# Mutating a helical minibinder against CheY

The surface covered by this binder is a largely hydrophobic patch formed by two target helices, with loops and charged side chains around its rim. It belongs to the chemotaxis protein CheY from a Candidatus Lokiarchaeota archaeon, and the sequence shown may be one domain of that protein.

Target sequence: MILVSVFIVEDDKSIQTLYKKFLDLYGFEVAGTASNGEEAVQKFKAFERKPDIILMDHRMPVKDGLKATKEILSIEQNANIIFASADKTVKQEALKLGILGFLEKPFSLEVLIEYIKNMATHKHI

Starting binder, 90 residues: GLPGETKKEREERERKEEKFETQFQKDFAPIFAIDDNKEVIKAIKALKAYLKKLEKENPRSKRIFKAKEKLLDDMIERYKAIVAEEERRQ

Backbone model:
Amino acid sequence: MILVSVFIVEDDKSIQTLYKKFLDLYGFEVAGTASNGEEAVQKFKAFERKPDIILMDHRMPVKDGLKATKEILSIEQNANIIFASADKTVKQEALKLGILGFLEKPFSLEVLIEYIKNMATHKHI
Amino acid sequence: GLPGETKKEREERERKEEKFETQFQKDFAPIFAIDDNKEVIKAIKALKAYLKKLEKENPRSKRIFKAKEKLLDDMIERYKAIVAEEERRQ
């Protein structure tokens, strides 16, 4: 029983719920959700089994996606982070950190699914 | 770019398509609050009918509407399979 697991980090509760339900329908396991970067780091530390993919929003209260990404990669350098932002200027900084991929907002739900499937296939997850 | 489309026309079309994507996701999210999977199917079919109307009104964006309609068709089939399993258990 090997479903690709996704940890969703998104501060908008409606969007978070949408992603969770959509991923569930399309055969992914949702490992958990977090509403800001600090919660994301704390929950990441607490996972007994680390998620296969982290969908990381950037602009969030308390701790943004770049800071959370740096901290998560310091804990697990092989963490597969898909970074999502409307701000193209942050893309190069995120890539330098070693993220798996970058999704430019706004993106469609079908692009999200295709992107996650392609990333999982590329990493042999 | 579409054939014969200027840079300004392309940018305007893309801006409208981005607004549509945002609104589509807002219209789509409440469907997941529905507990009855047969009612989910009905809601998705209604959304699909609305998209066909928007497609007629927006021929330059036909490709994105067709993609959404295909997604909704795939979702309907997935929910039909869930309903069939539920009925088999009864």
């Amino acid at each position: 029983m090997i479903l690709v697991s996704v940890f969703i980090v998104e501060d908008d509760k409606s969007i978070q719920t949408l992603y969770k339900k959509f991923l569930d329908l399309y055969g992914f396991e949702v490992a958990g959700t977090a509403s800001n970067g600090e919660e994301a780091v704390q929950k990441f530390k607490a996972f007994e089994r680390k998620p296969d993919i982290i969908l990381m929003d950037h602009r969030m209260p308390v701790k943004d996606g770049l800071k959370a990404t740096k901290e998560i990669l310091s804990i697990e350098q092989n963490a597969n982070i898909i970074f999502a932002s409307a701000d193209k200027t942050v893309k190069q900084e995120a890539l330098k950190l070693g993220i798996l991929g970058f999704l430019e907002k706004p993106f469609s739900l079908e692009v999200l699914i295709e992107y996650i499937k392609n990333m999982a296939t590329h990493k042999h997850i | 770019g579409l054939p014969g489309e200027t840079k300004k026309e392309r940018e305007e079309r893309e801006r409208k398509e981005e607004k549509f994507e945002t609104q589509f996701q807002k219209d789509f999210a409440p469907i997941f609050a529905i507990d009855d999977n047969k009612e989910v199917i009905k809601a998705i079919k209604a959304l699909k009918a609305y998209l066909k109307k928007l497609e007629k009104e927006n021929p330059r964006s036909k490709r994105i509407f067709k993609a959404k309609e295909k997604l909704l068709d795939d979702m309907i089939e997935r929910y039909k399979a869930i309903v069939a399993e539920e009925e088999r258990r009864q």

The binder's first helix lies over target Leu18, Lys21, Phe22 and Leu109 and the loop from Pro106 to Ser108. Its third helix meets target Phe22, Leu25, Tyr26 and Glu110. However reasonable they seem, all structures and binding effects here are computed, not measured. Each variant is compared with the working design, the best sequence up to that point.

1. Q: Binder Phe28, in the first helix, rests against target Leu18, Phe22 and Leu109. What does Phe28Leu do? A: Predicted affinity increases greatly, and the variant becomes the working design. Leu28 touches only target Leu18, but binder Leu71 now reaches target Glu110 and binder Arg78 hydrogen-bonds to the backbone of target Leu25. The smaller side chain may let the helices settle more comfortably, even though binder Glu21 ends up near the like-charged Glu110.

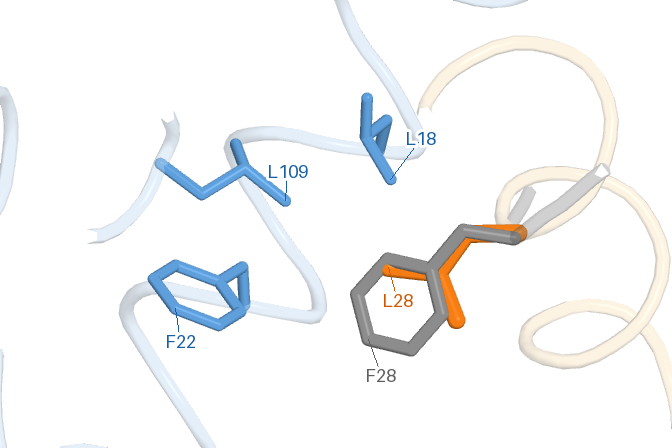
Phe28Leu beside target Leu18, Phe22 and Leu109, with the old side chain gray, the new one orange and target residues blue. Dashes in these pictures mark polar contacts in a single prediction; the text counts only contacts that most of the models share.

2. Q: Binder Lys26, in the first helix, has no steady target contact, while Tyr79, in the third, touches target Leu25. How does Lys26Tyr/Tyr79Met fare? A: It is predicted to bind better, and both mutations are kept. The binder's new Tyr26 hydrogen-bonds to target Asp12 and lies against Ser14 and Ile15, while Met79 stays on Leu25. Binder Phe32 trades target Phe22 for Leu25, and binder Met75 picks up Phe22. The wider footprint is a plausible cause, but neither mutation is tested alone.

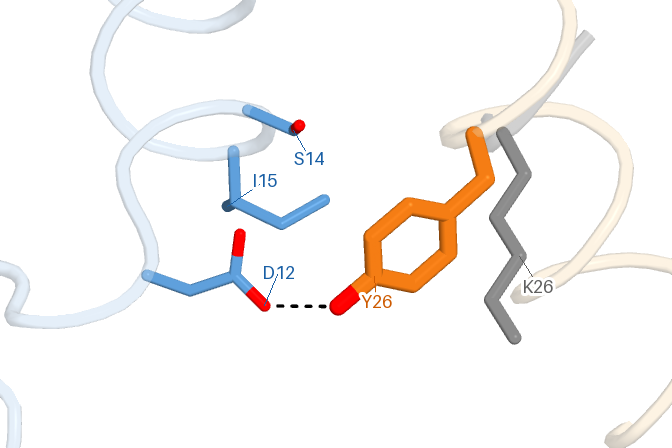
Lys26Tyr with target Asp12, Ser14 and Ile15.

3. Q: Binder Ala29, in the first helix, now sits against target Ser14. What follows from Ala29Asp? A: The mutation is predicted to weaken binding severely. The binder adopts a different pose, in which Asp29 has no steady partner. A carboxylate is probably costly to strip of water in a spot that suits a methyl group.

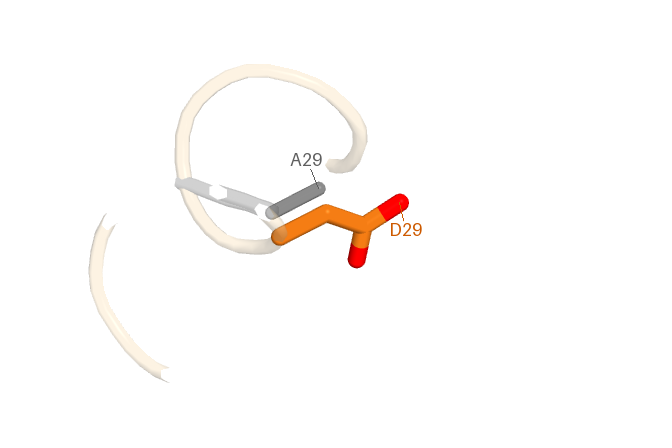
Ala29Asp, with the earlier binder superimposed on the variant's pose.

4. Q: Binder Asp74, in the third helix, touches target Tyr26 and hydrogen-bonds to it. What is the effect of Asp74Tyr? A: Predicted affinity decreases sharply. The binder sits differently, and Tyr74 makes no lasting target contact. The bulky ring presumably cannot reproduce the geometry of the short carboxylate's hydrogen bond.

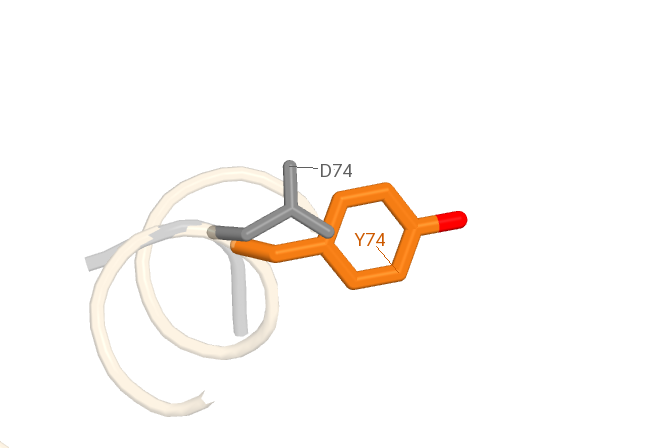
Asp74Tyr, with the earlier binder superimposed on the variant's pose.

5. Q: Binder Arg78, in the third helix, lies along target Leu25 and Tyr26. How does Arg78Lys compare? A: It is predicted to be tolerated, with essentially no change, and the working design keeps arginine. Lys78 touches the same residues, suggesting that either long, positively charged side chain can supply the packing.

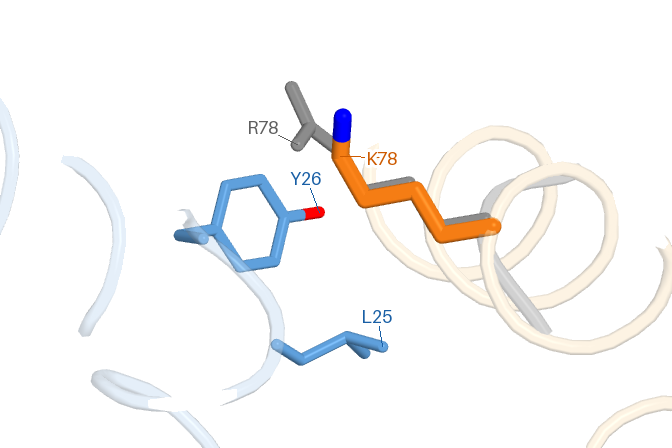
Arg78Lys with target Leu25 and Tyr26.

6. Q: Binder Leu71, in the third helix, contacts target Phe22, Leu109 and Glu110. What happens with Leu71Arg? A: This variant is predicted to bind far worse, and its placement on the target is too uncertain to assign contacts. Although Glu110 offers an opposite charge, the likely problem is that arginine brings a charged group onto hydrophobic Phe22 and Leu109.

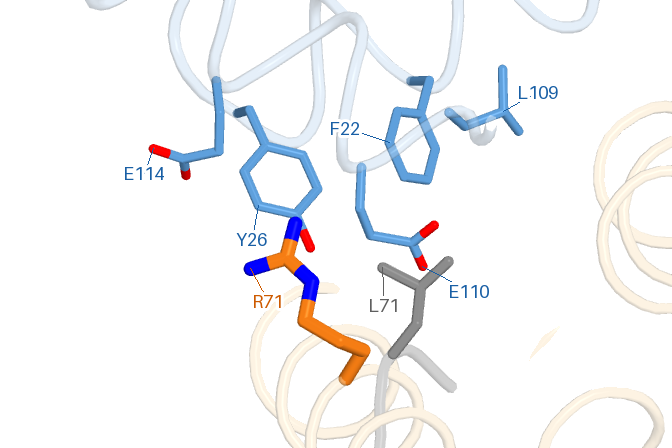
Leu71Arg with target Phe22, Tyr26, Leu109, Glu110 and Glu114.

7. Q: Binder Lys68, in the third helix, forms a salt bridge with target Glu110. What does Lys68Tyr do? A: It is predicted to be very damaging. Tyr68 only grazes target Ser108, and binder Glu21 loses its contacts with target Phe107 and Ser108. Glu21 also leaves the like-charged Glu110, but that relief apparently cannot repay the lost salt bridge and packing.

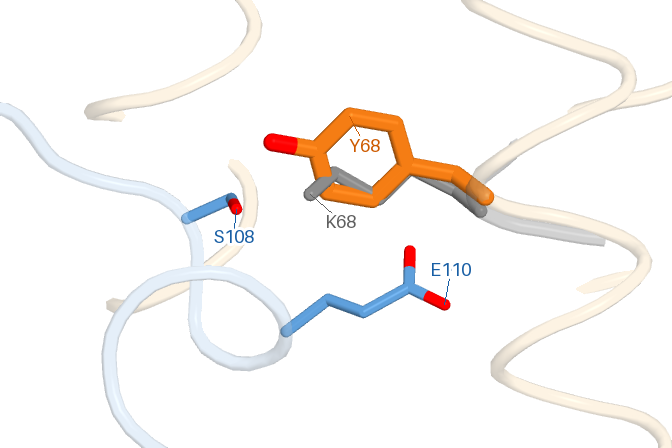
Lys68Tyr with target Ser108 and Glu110.

8. Q: Asp74Phe puts a nonpolar ring in place of the binder's hydrogen-bond partner for target Tyr26. What is the result? A: Predicted affinity decreases greatly. As with tyrosine, the pose changes and the ring finds no steady contact. Both results suggest that this site favors a small polar partner over an aromatic one.

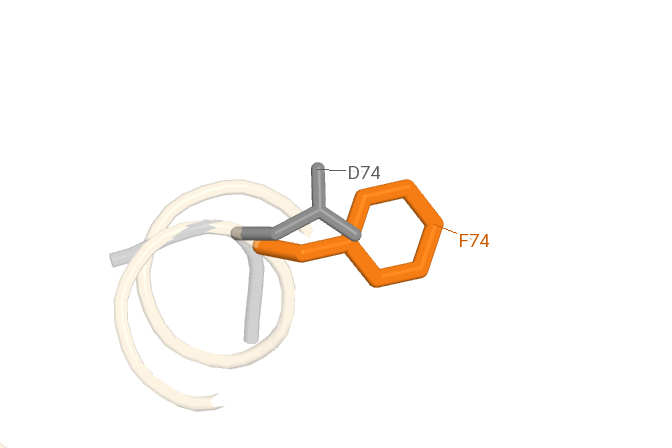
Asp74Phe, with the earlier binder superimposed on the variant's pose.

9. Q: Binder Ala29 touches target Ser14, and Met75, in the third helix, spans target Phe22, Leu25 and Tyr26. How does Ala29Leu/Met75Leu fare? A: The pair is predicted to weaken binding. Leu29 adds target Thr17 and Leu18, and binder Leu28 and Phe32 reach Phe22. However, binder Leu75 and Arg78 lose Leu25, binder Leu71 loses target Leu109, and binder Tyr26 no longer packs against target Asp12. The losses seem to outweigh the gains, though either mutation could be responsible.

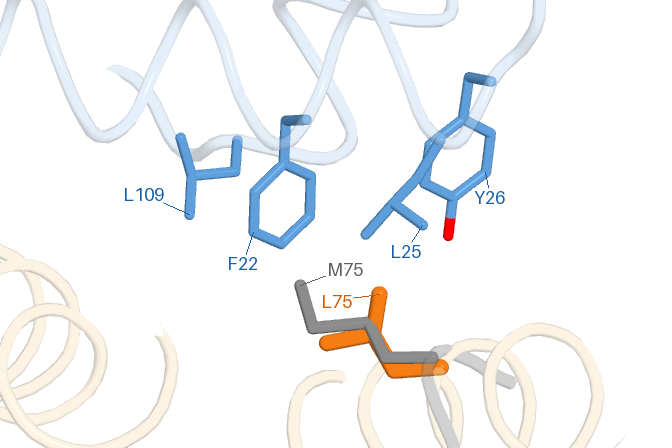
Met75Leu with target Phe22, Leu25, Tyr26 and Leu109.

10. Q: Binder Leu28 rests on target Leu18, and Arg78 on target Leu25 and Tyr26. What follows from Leu28Ser/Arg78Ile? A: The variant is predicted to bind much worse, and no reliable arrangement of the complex emerges. Serine gives up hydrophobic surface, while isoleucine gives up reach and charge. Either could matter, and their effects cannot be separated.

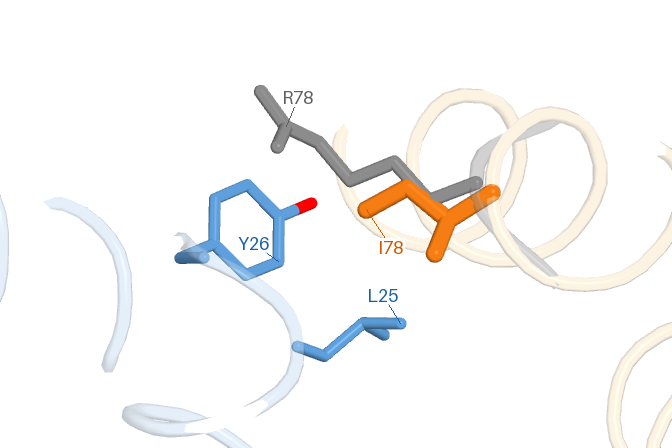
Arg78Ile with target Leu25 and Tyr26, the variant overlaid on the working design's pose.

11. Q: Leu71Gly removes the binder side chain that meets target Phe22, Leu109 and Glu110. How does binding respond? A: Predicted affinity decreases steeply. Gly71 merely brushes target Tyr26 and Glu110. Glycine probably leaves a cavity and may loosen the helix. Together with the arginine variant, this points to a need for hydrophobic bulk here.

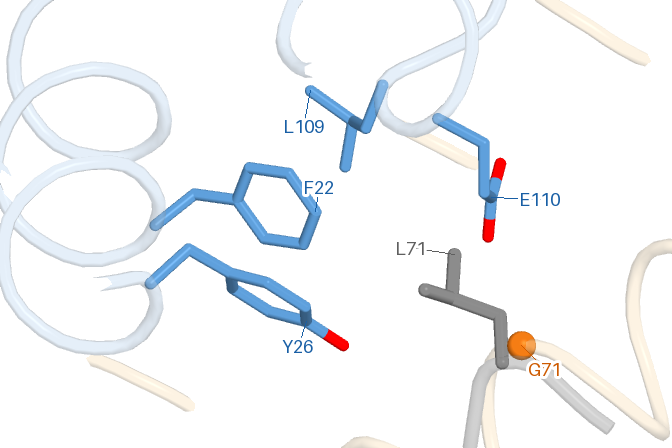
Leu71Gly with target Phe22, Tyr26, Leu109 and Glu110.

12. Q: Binder Leu71 and Met75 together cover target Phe22, Leu25, Tyr26, Leu109 and Glu110. What does Leu71Phe/Met75Ile do? A: It is predicted to bind worse. Both positions keep the same partners, so the contacts do not explain the result. A rigid ring or a beta-branched side chain may simply fit less well.

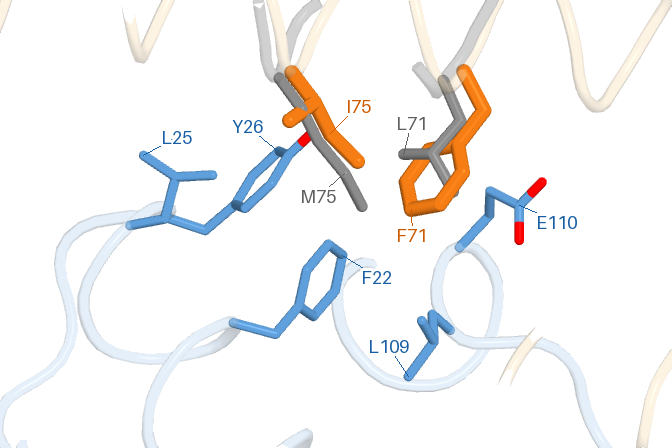
Leu71Phe/Met75Ile with target Phe22, Leu25, Tyr26, Leu109 and Glu110.

13. Q: Binder Phe32, in the first helix, lies against target Leu18, Lys21 and Leu25. What is the effect of Phe32Val? A: The mutation is predicted to strengthen binding and joins the working design. Val32 keeps Leu18 and Lys21 but gives up Leu25, so no added contact explains the gain. As at position 28, a compact hydrophobic residue may seat the helix better than phenylalanine.

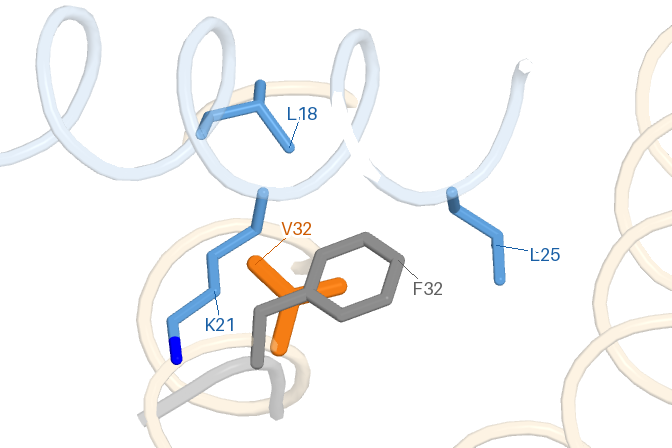
Phe32Val with target Leu18, Lys21 and Leu25.

14. Q: Binder Lys70, in the third helix, has no steady partner on the target. What happens with Lys70Arg? A: Predicted affinity is about the same, and lysine stays. Arg70 also makes no lasting contact, so the swap probably preserves the charge without affecting the interface.

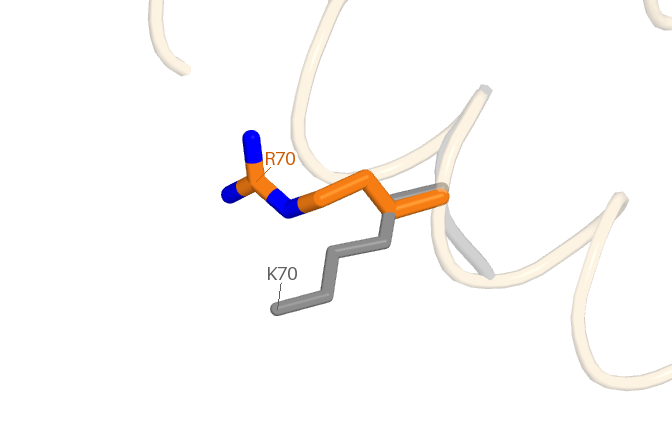
Lys70Arg, with no target residue near enough to be drawn.

15. Q: Binder Glu18, in the first helix, touches target Pro106, while Arg78 meets target Leu25 and Tyr26. How does Glu18His/Arg78Val fare? A: The combination is predicted to be highly damaging, and the binder cannot be placed with confidence. This echoes the variant containing Arg78Ile and suggests that short, branched residues suit position 78 poorly, although in each case the accompanying mutation could be to blame.

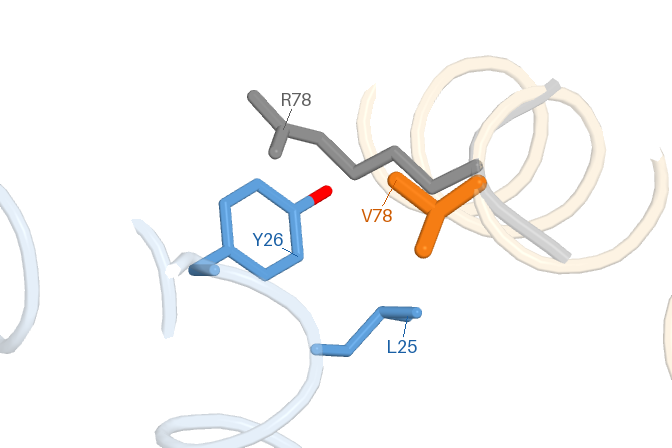
Arg78Val with target Leu25 and Tyr26, the variant overlaid on the working design's pose.

16. Q: Binder Val32 contacts target Leu18 and Lys21. What does Val32Thr, which exchanges a methyl for a hydroxyl, do? A: It is predicted to weaken binding greatly. The pose shifts, and Thr32 retains only Lys21. Because the two side chains are similar in shape, added polarity beside Leu18 is the likely cause.

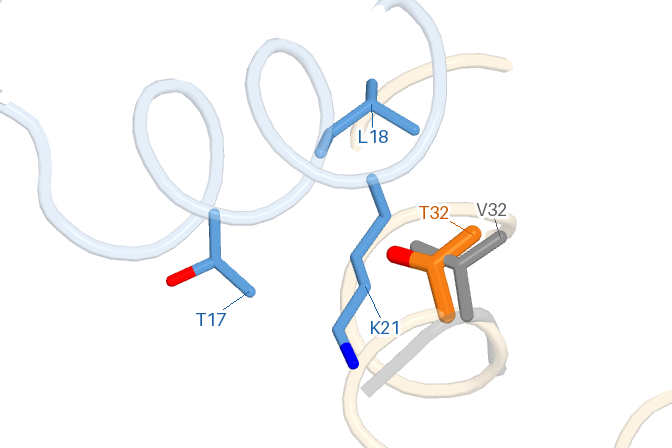
Val32Thr with target Thr17, Leu18 and Lys21.

17. Q: Binder Gln25, in the first helix, touches target Leu18 and Leu109 and hydrogen-bonds to the backbone of Phe107, while binder Met79 rests on target Leu25. What follows from Gln25Ile/Met79Ile? A: Predicted affinity decreases. Ile25 keeps both leucines and adds target Ile15 but loses the hydrogen bond, and Ile79 stays on Leu25. Binder Ala29 gains Leu18, whereas binder Glu21 leaves target Ser108 and binder Tyr26 loses packing against target Asp12 and Ser14. The missing backbone bond is a plausible cause, though neither mutation is isolated.

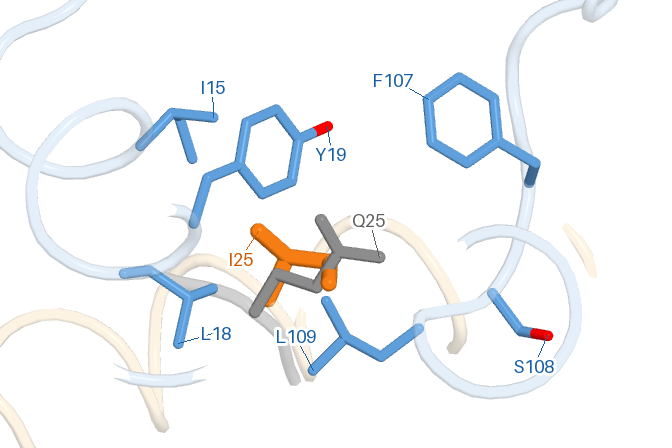
Gln25Ile with target Ile15, Leu18, Tyr19, Phe107, Ser108 and Leu109.

The best design overall carries Lys26Tyr/Phe28Leu/Phe32Val/Tyr79Met and is predicted to bind far better than the starting binder, with a confidently modelled interface.

Final sequence: GLPGETKKEREERERKEEKFETQFQYDLAPIVAIDDNKEVIKAIKALKAYLKKLEKENPRSKRIFKAKEKLLDDMIERMKAIVAEEERRQ

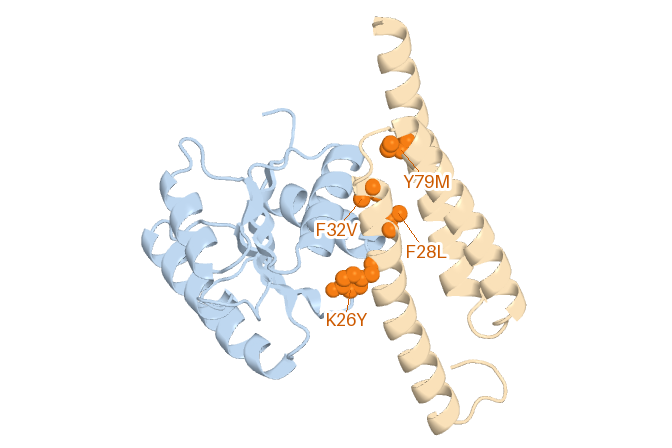
The final complex, with the target pale blue, the binder pale orange and side chains that differ from the start as orange spheres.

For this target, the predictions favor a well-fitted hydrophobic center. On the binder's first helix, that means leucine at 28 and valine at 32 against target Leu18, each preferred to phenylalanine. On the third helix, it means Leu71 over target Phe22 and Leu109, with flexible Met75 spanning target Phe22, Leu25 and Tyr26. Either arginine or lysine at binder position 78 covers the edge of that patch.

Around the center, the predictions favor specific polar partners: binder Lys68 for target Glu110, and binder Asp74 for target Tyr26. Paired mutations give less certain support to binder Gln25 against the target's Phe107 backbone, and to binder Tyr26 at target Asp12 together with Met79 at target Leu25. The changes to avoid in the binder, as modelled, are aspartate at 29, a polar side chain at 32, loss of the salt bridge at 68, charge or a cavity at 71, aromatic rings at 74 and, more tentatively, short branched residues at 78.